# Side-chain requirements of a nanobody against a Fibrobacter killer family protein

The binding site on the plasmid maintenance system killer family protein from Fibrobacter posed a mixed chemical problem. Its helices presented hydrophobic side chains among charged and polar ones, so a binder had to cover nonpolar surface without stranding groups that need hydrogen bonds.

Target sequence: MANGGGVLKIEFRDKELEHCATDEAYAIRRMGKKRAICYRNRIFSLISAENFADLLHYPGRFHELVGNRKGQWACDLDQPYRLIIWGAEPDKAVIWAEVTEAEVIEIVDYHK

Starting nanobody (VHH) sequence: QVQLVESGGGVVQPGRSLRLSCAASGFTGKILIMGWYRQAPGKQRELVASISGGSGITNYADSVKGRFTISRDNSKNTMYLQMNSLKPEDTAVYYCATLYPVPSLSRIEIHWGQGTQVTVSS

Folding the sequences together gives this model.
């Protein structure tokens, strides 16, 4: 049991998203209460995982994207919003169980 | 020195209840989220329940909704997990965890307790 912590490291492409992760009141003002809570719970899930393959077992429908977003993953926030996460370069076969660093990229509104 | 100490685990029969406690000490800043994870032998660790450090809003895994309740007592800096209607499938080591900012490293870290065993056997 000695290894009880997550090892997935996260960075933020957007300083606003980092601030929202660390300051709940700020997040609520910027994205609304429902989205802020979802977003911060997804961050908790990300940092608790050992690698990207683990995310398939977490709530929020984490899944790899295709096409021009290959190498990126998405998970659900409050409808219609999704959180986009960068995991790996798209030009290589990826073993997701070996990917331990993630970058939080953006929240997208799939209505647009 | 940040510490998380779990207690309240044990061996119980199906249908019974247990209450887990997680006492937090050494946190000089704001804990962002607190939660309970569990891991059964040969399985991956899973989130059971979480509670926001500020607003107290809760989130639960589907497998425990309606049976488990997470709560926090800010006066004691302690988080609780009330586990009712326990099933053999709930058998696992339960870990408390906190999401905590590390300003000097400009990042967020997770801190884990050592875990407490819950065994539900018929």
């Amino acid at each position: 049991m000695a290894n009880g912590g997550g090892v997935l490291k996260i960075e933020f492409r957007d300083k606003e998203l980092e601030h929202c992760a660390t300051d709940e009141a700020y997040a609520i003002r910027r994205m609304g209460k429902k989205r802020a809570i979802c977003y911060r719970n997804r961050i908790f899930s990300l940092i608790s995982a050992e690698n990207f393959a683990d995310l398939l077992h977490y709530p929020g429908r984490f899944h790899e994207l295709v096409g021009n977003r290959k190498g990126q993953w998405a998970c659900d926030l409050d409808q219609p919003y999704r959180l986009i996460i960068w995991g790996a370069e798209p030009d290589k076969a990826v073993i997701w169980a070996e990917v331990t660093e993630a970058e939080v990229i953006e929240i997208v509104d799939y209505h647009k | 020195q940040v510490q998380l100490v779990e207690s309240g685990g044990g061996v119980v029969q199906p249908g019974r209840s247990l209450r887990l406690s997680c006492a937090a000490s050494g946190f000089t800043g704001k804990i962002l989220i607190m939660g309970w994870y569990r891991q059964a032998p040969g399985k991956q660790r899973e989130l059971v329940a979480s509670i926001s450090g500020g607003s107290g809003i809760t989130n639960y895994a589907d497998s425990v909704k309606g049976r488990f309740t997470i709560s926090r007592d800010n006066s004691k800096n302690t988080m609780y997990l009330q586990m009712n209607s326990l099933k053999p499938e709930d058998t696992a080591v339960y870990y408390c965890a906190t999401l905590y900012p590390v300003p000097s490293l400009s990042r967020i870290e997770i801190h884990w307790g050592q875990g407490t065993q819950v065994t539900v056997s018929s």

Residues are numbered sequentially along each chain, not by an antibody scheme. Initially, the binder's CDR1 loop lay against target Thr22, Arg40 and Phe44, CDR2 reached Glu24, Ile37 and Asn41, and CDR3 covered Phe12, Phe44 and Ile47, while framework residues gathered around target Ser48. All structures and binding outcomes were predicted by computation, and none was measured.

## 1. Lys30 to Arg, Ile57 to Trp and Ile110 to Gly

The binder bearing these three mutations was predicted to bind about as well as the starting design, which was retained. In CDR2, Trp57 kept target Ile37 and exchanged Lys33 for Glu24. In CDR3, Gly110 gave up most of the packing against target Phe44, Ile47 and Ser48, while CDR1 position 30 stayed peripheral. New framework contacts with target Tyr58 may have offset the loss.

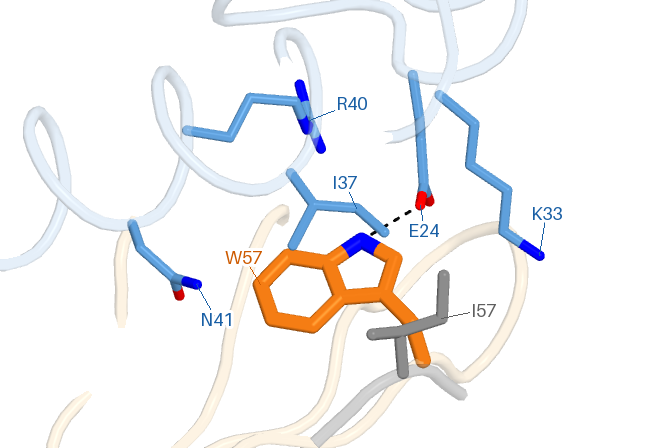
Ile57 to Trp, with the old side chain gray, the new one orange, and target residues including Glu24, Lys33 and Ile37 blue. These views use one predicted model apiece and draw its polar contacts as dashes; a bond that most other predictions lack is treated as absent in the text.

## 2. Ser52 to Trp

Predicted affinity for the Ser52 to Trp variant rose sharply, making it the best design so far. The CDR2 serine had offered a hydrogen bond to target Glu24. The indole instead lay against Glu24, Ala36, Ile37 and Arg40 and hydrogen-bonded to Asn41. A broad ring with a polar NH probably suited this partly nonpolar surface.

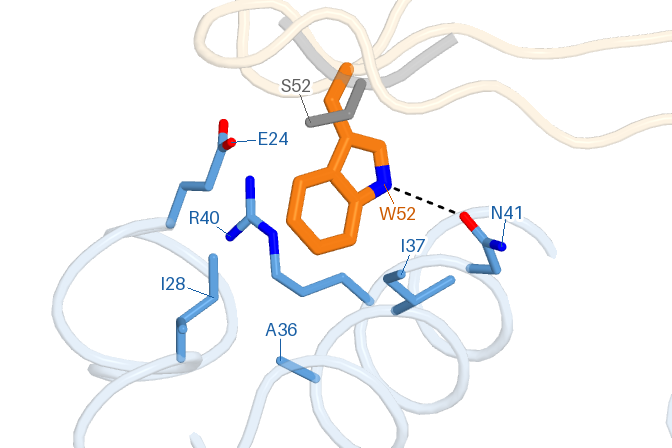
Ser52 to Trp, beside target Glu24, Ala36, Ile37, Arg40 and Asn41.

## 3. Leu99 to Ile

After mutation of Leu99 to Ile, the binder was expected to bind as before, and the change was not kept. Both isomers covered target Phe44 and Ile47 from CDR3. Binder Leu32 gained contact with Phe44 while binder Ile33 and Tyr37 lost contacts, apparently an even exchange.

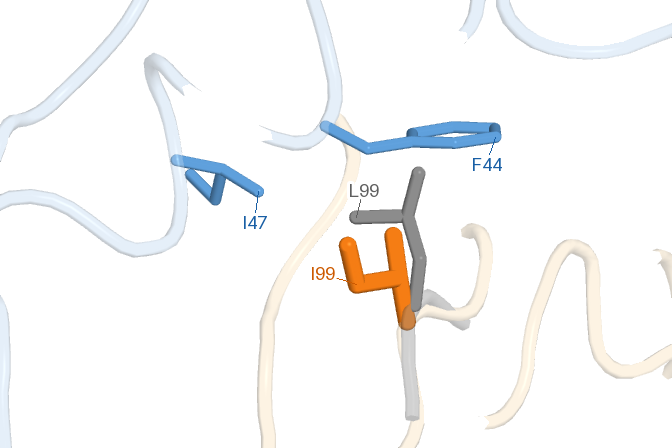
Leu99 to Ile, beside target Phe44 and Ile47.

## 4. Leu99 to Ile, Pro101 to Tyr and Glu109 to Tyr

Together, these CDR3 mutations helped predicted binding, and all were carried forward. Where proline had made no stable contact, Tyr101 hydrogen-bonded to target Glu18 and rested on Thr22. Binder Lys30 and Ile108 also engaged Thr22. Ile99 kept leucine's partners and position 109 still only grazed target Ile47, so Tyr101 was the likeliest contributor, although this design did not isolate it.

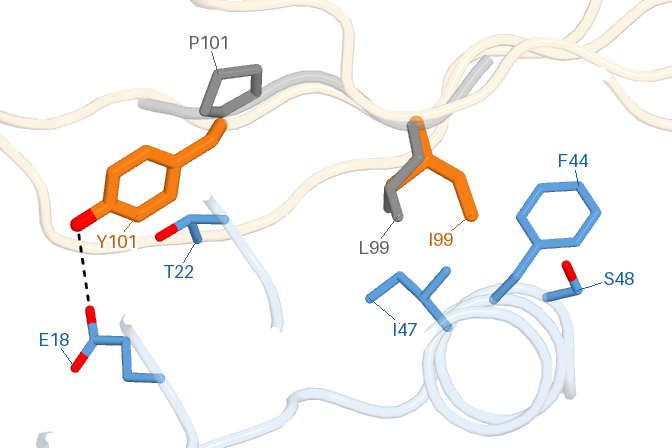
Leu99 to Ile and Pro101 to Tyr, with target Glu18, Thr22, Phe44 and Ile47.

## 5. Ser106 to Arg

Following mutation of Ser106 to Arg, the target was predicted to be bound about as well as by the best design so far, so serine stayed. The longer CDR3 side chain formed a salt bridge with target Glu18, which serine had scarcely reached, but also approached target Lys15. Attraction and repulsion may have cancelled.

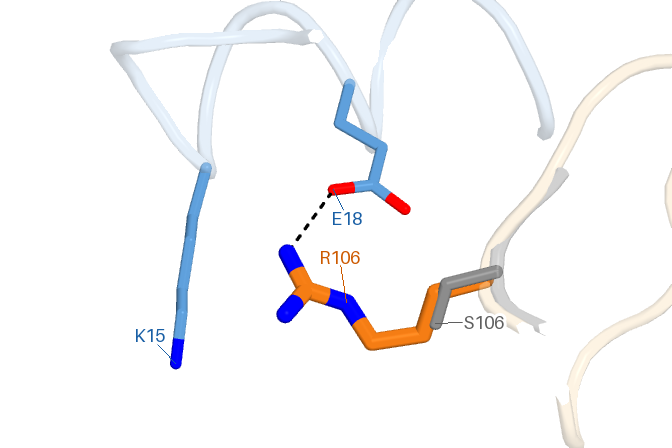
Ser106 to Arg, near target Lys15 and Glu18.

## 6. Ile99 to Tyr

With Ile99 to Tyr, the modelled association deteriorated, and isoleucine was retained. Tyrosine preserved the packing against target Phe44 and Ile47 and added a hydrogen bond to Ser48, so the contacts did not explain the decline. The ring may have fitted less comfortably than a compact aliphatic group.

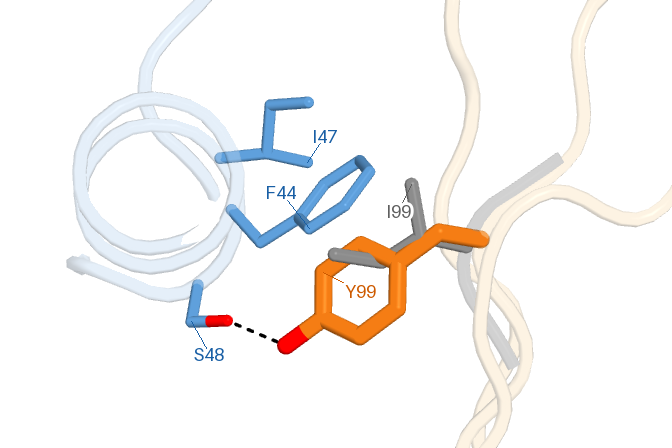
Ile99 to Tyr, beside target Phe44, Ile47 and Ser48.

## 7. Ser50 to Leu, Trp52 to Phe and Ile110 to Trp

The binder bearing these mutations was predicted to bind far worse than the best design so far and was set aside. Previously, Trp52 had covered target Glu24, Ile37 and Arg40, Ile110 had met Val7, Ile47 and Ser48, and Ser50 had lacked a consistent partner. The new complex could not be modelled reliably, and no single mutation could be blamed.

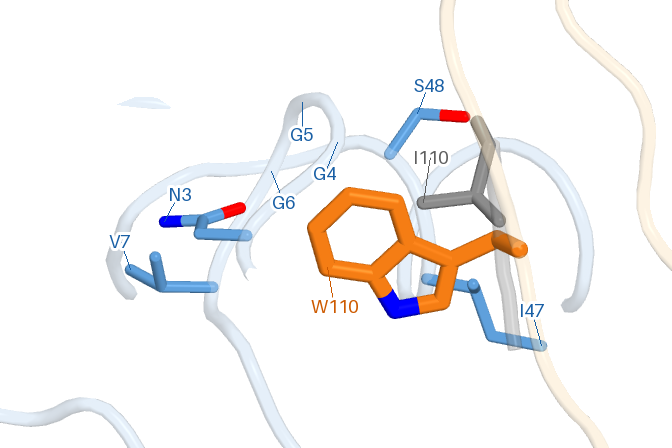
Ile110 to Trp, with target Asn3 through Val7, Ile47 and Ser48.

## 8. Arg107 to Gln

Predicted affinity for the Arg107 to Gln variant stayed about the same, and arginine remained. Glutamine removed a CDR3 positive charge from beside target Lys9 and merely brushed Ile10. The repulsion had presumably cost little.

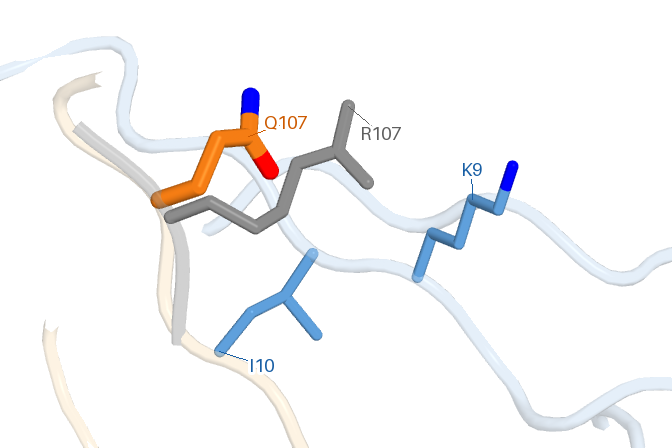
Arg107 to Gln, near target Lys9 and Ile10.

## 9. Gly53 to Thr

After mutation of Gly53 to Thr, the binder was expected to bind more tightly and became the best design so far. Glycine had no persistent contact, and threonine only skimmed target Glu24, leaving the gain unexplained by contacts. Replacing flexible glycine may have steadied CDR2 next to Trp52.

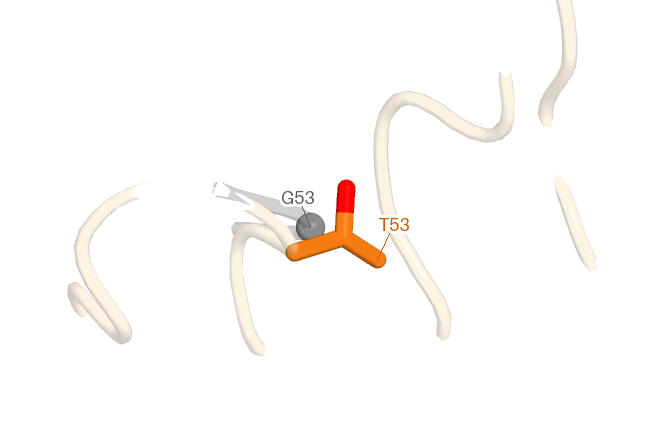
Gly53 to Thr, with no target residue close enough to be drawn.

## 10. Thr53 to Ala

Thr53 to Ala seemed not to matter for predicted binding, and threonine was kept. Both residues made only glancing contact with target Glu24. Their equivalence suggested that replacing glycine mattered more than threonine's hydroxyl or branching.

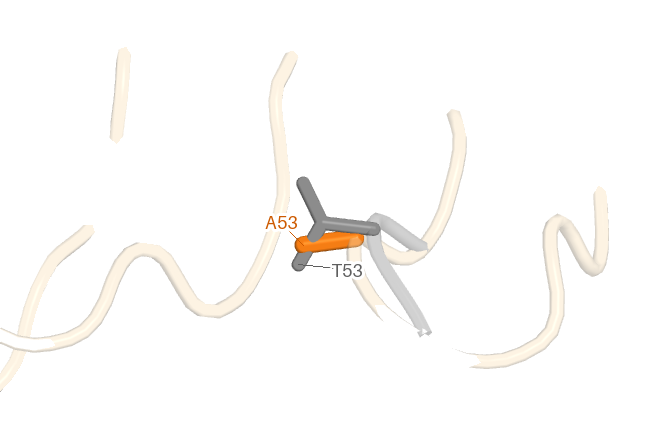
Thr53 to Ala, with no target residue near enough to appear.

## 11. Trp52 to Gln, Tyr101 to His and Ser106 to Lys

Following these mutations, the target was predicted to be bound far more weakly, and none was kept. Gln52 hydrogen-bonded to target Arg40, Asn41 and the Ile37 backbone but lost the indole's broad packing. His101 retained target Thr22 without the bond to Glu18, which Lys106, like serine, hardly reached. The new polar contacts apparently could not repay the combined losses.

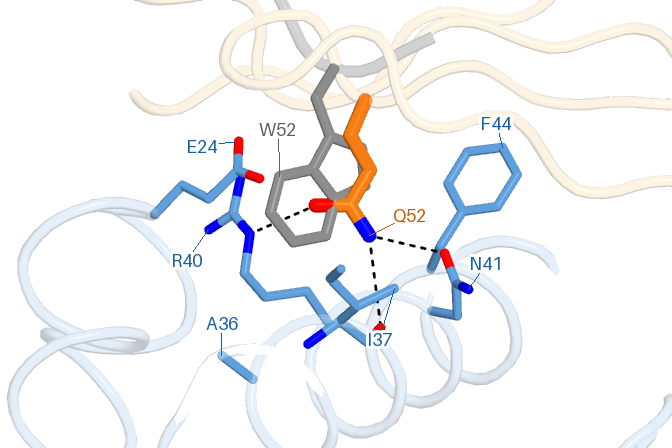
Trp52 to Gln, among target Glu24, Ile37, Arg40, Asn41 and Phe44.

## 12. Lys30 to Thr

With Lys30 to Thr, the modelled association held, and lysine stayed. The shorter CDR1 side chain lost the hydrogen bond to the backbone of target Thr22 and found no replacement, suggesting that this bond contributed little.

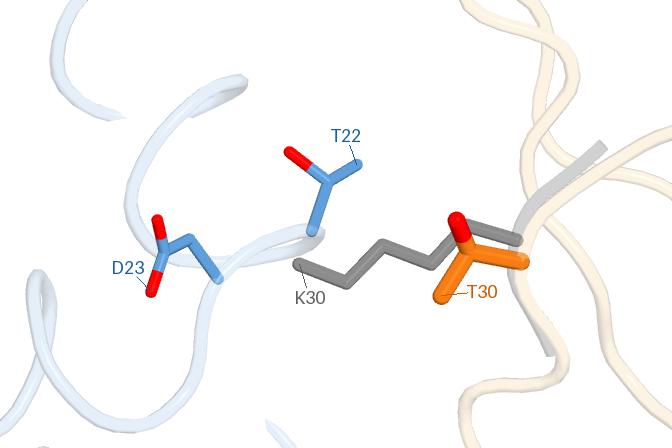
Lys30 to Thr, near target Thr22 and Asp23.

## 13. Ile33 to Met

The binder bearing Ile33 to Met was predicted to bind better than the best design so far and replaced it. Both CDR1 residues lay against target Phe44, so no new partner accounted for the gain. Unbranched, flexible methionine may have conformed more closely to the ring.

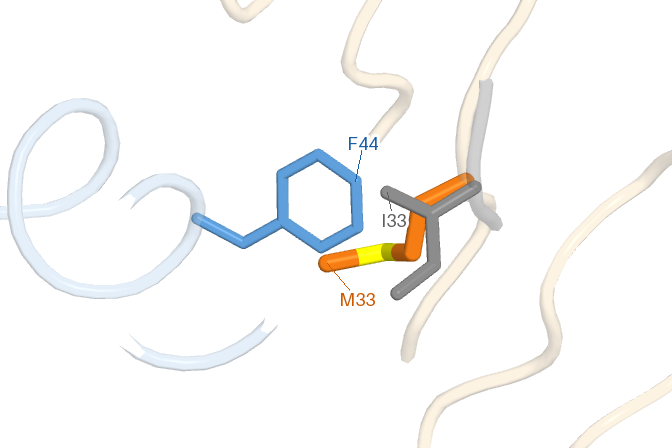
Ile33 to Met, beside target Phe44.

## 14. Ile57 to Phe

Predicted affinity for the Ile57 to Phe variant was essentially unchanged, and isoleucine was retained. Either side chain covered target Ile37, while binder Asn59 replaced Trp52 as hydrogen-bond partner to target Asn41. The ring appeared to add nothing here.

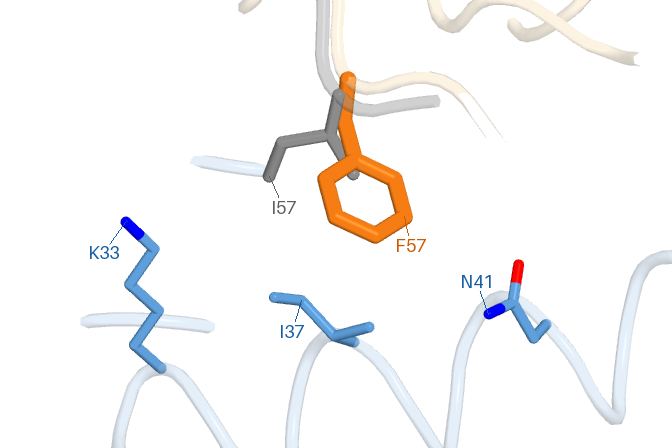
Ile57 to Phe, near target Lys33, Ile37 and Asn41.

## 15. Leu32 to Tyr

After mutation of Leu32 to Tyr, the binder was expected to bind far more loosely, so leucine stayed. Leucine had bridged target Thr22 and Phe44, whereas tyrosine kept only Thr22. Hydrogen bonds from binder Lys30 to Thr22 and binder Trp52 to Asn41 also disappeared, suggesting that the larger residue disturbed the fit beyond CDR1.

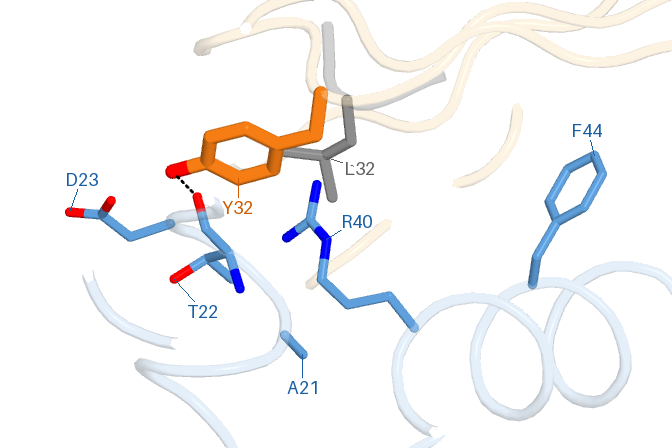
Leu32 to Tyr, among target Ala21, Thr22, Arg40 and Phe44.

## 16. Tyr101 to Arg

Tyr101 to Arg hurt predicted binding and was not kept. Arginine still rested on target Thr22 but, despite its complementary charge, lost the bond to Glu18. Binder Lys30 and Arg45 also lost their bonds to the target backbone. Tyrosine's rigid ring probably positioned its hydrogen-bond donor better.

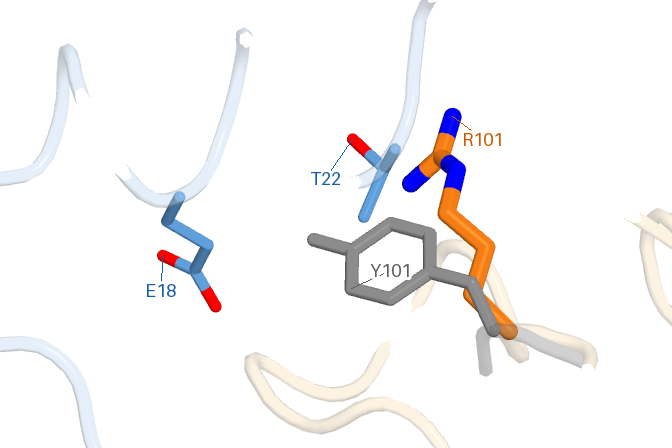
Tyr101 to Arg, beside target Glu18 and Thr22.

## 17. Asn59 to Ser, Tyr101 to Gln and Arg107 to Tyr

Following these mutations, the target was predicted to be bound less well, and the design was set aside. In CDR2, Ser59 turned a marginal contact with target Asn41 into a hydrogen bond, while Tyr107 lost arginine's contact with target Lys9. Gln101 kept target Thr22 but not Glu18, a plausible cause that resembled design 16 but was not isolated.

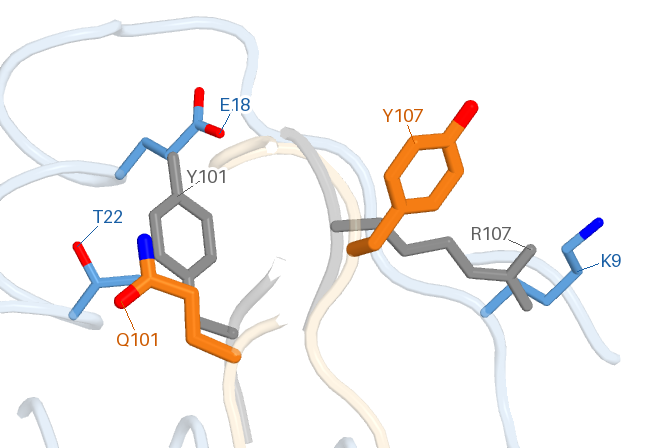
Arg107 to Tyr and Tyr101 to Gln, with target Lys9, Glu18 and Thr22.

## What the predictions favored

Design 13 was the best overall and was predicted to bind far better than the start. It carried Ile33 to Met, Ser52 to Trp, Gly53 to Thr, Leu99 to Ile, Pro101 to Tyr and Glu109 to Tyr.

Its sequence: QVQLVESGGGVVQPGRSLRLSCAASGFTGKILMMGWYRQAPGKQRELVASIWTGSGITNYADSVKGRFTISRDNSKNTMYLQMNSLKPEDTAVYYCATIYYVPSLSRIYIHWGQGTQVTVSS

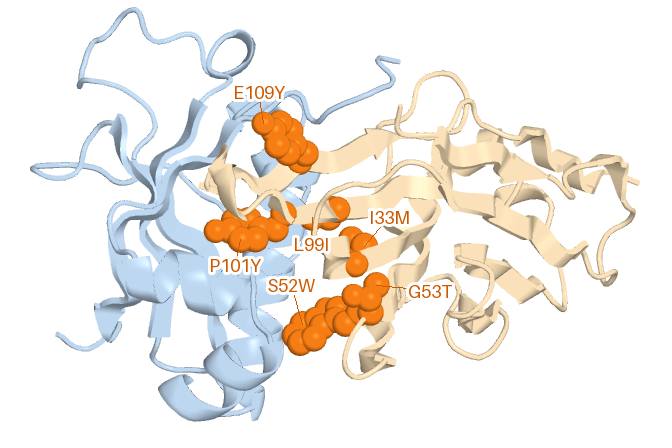
The whole final complex, with the target pale blue, the binder pale orange and side chains differing from the start as orange spheres.

The predictions favored nonaromatic, hydrophobic side chains over target Phe44 and Ile47: leucine at binder position 32, methionine at 33, and leucine or isoleucine at 99. On the more polar flanks they favored rings able to hydrogen-bond, with Trp52 against target Ile37, Arg40 and Asn41, and Tyr101 against Glu18 and Thr22. Threonine or alanine was preferred to glycine at 53. Binder Ile108, Ile110 and the framework around target Ser48 also lined the interface, although none was varied alone.

Single mutations at binder positions 30, 57, 106 and 107 made little predicted difference. The changes to avoid were tyrosine at 32 or 99, replacements of Tyr101 that lost the bond to target Glu18, and probably any smaller substitute for Trp52. An added hydrogen bond or salt bridge was not enough by itself, and the predictions favored polar contacts most when they came with well-fitted packing.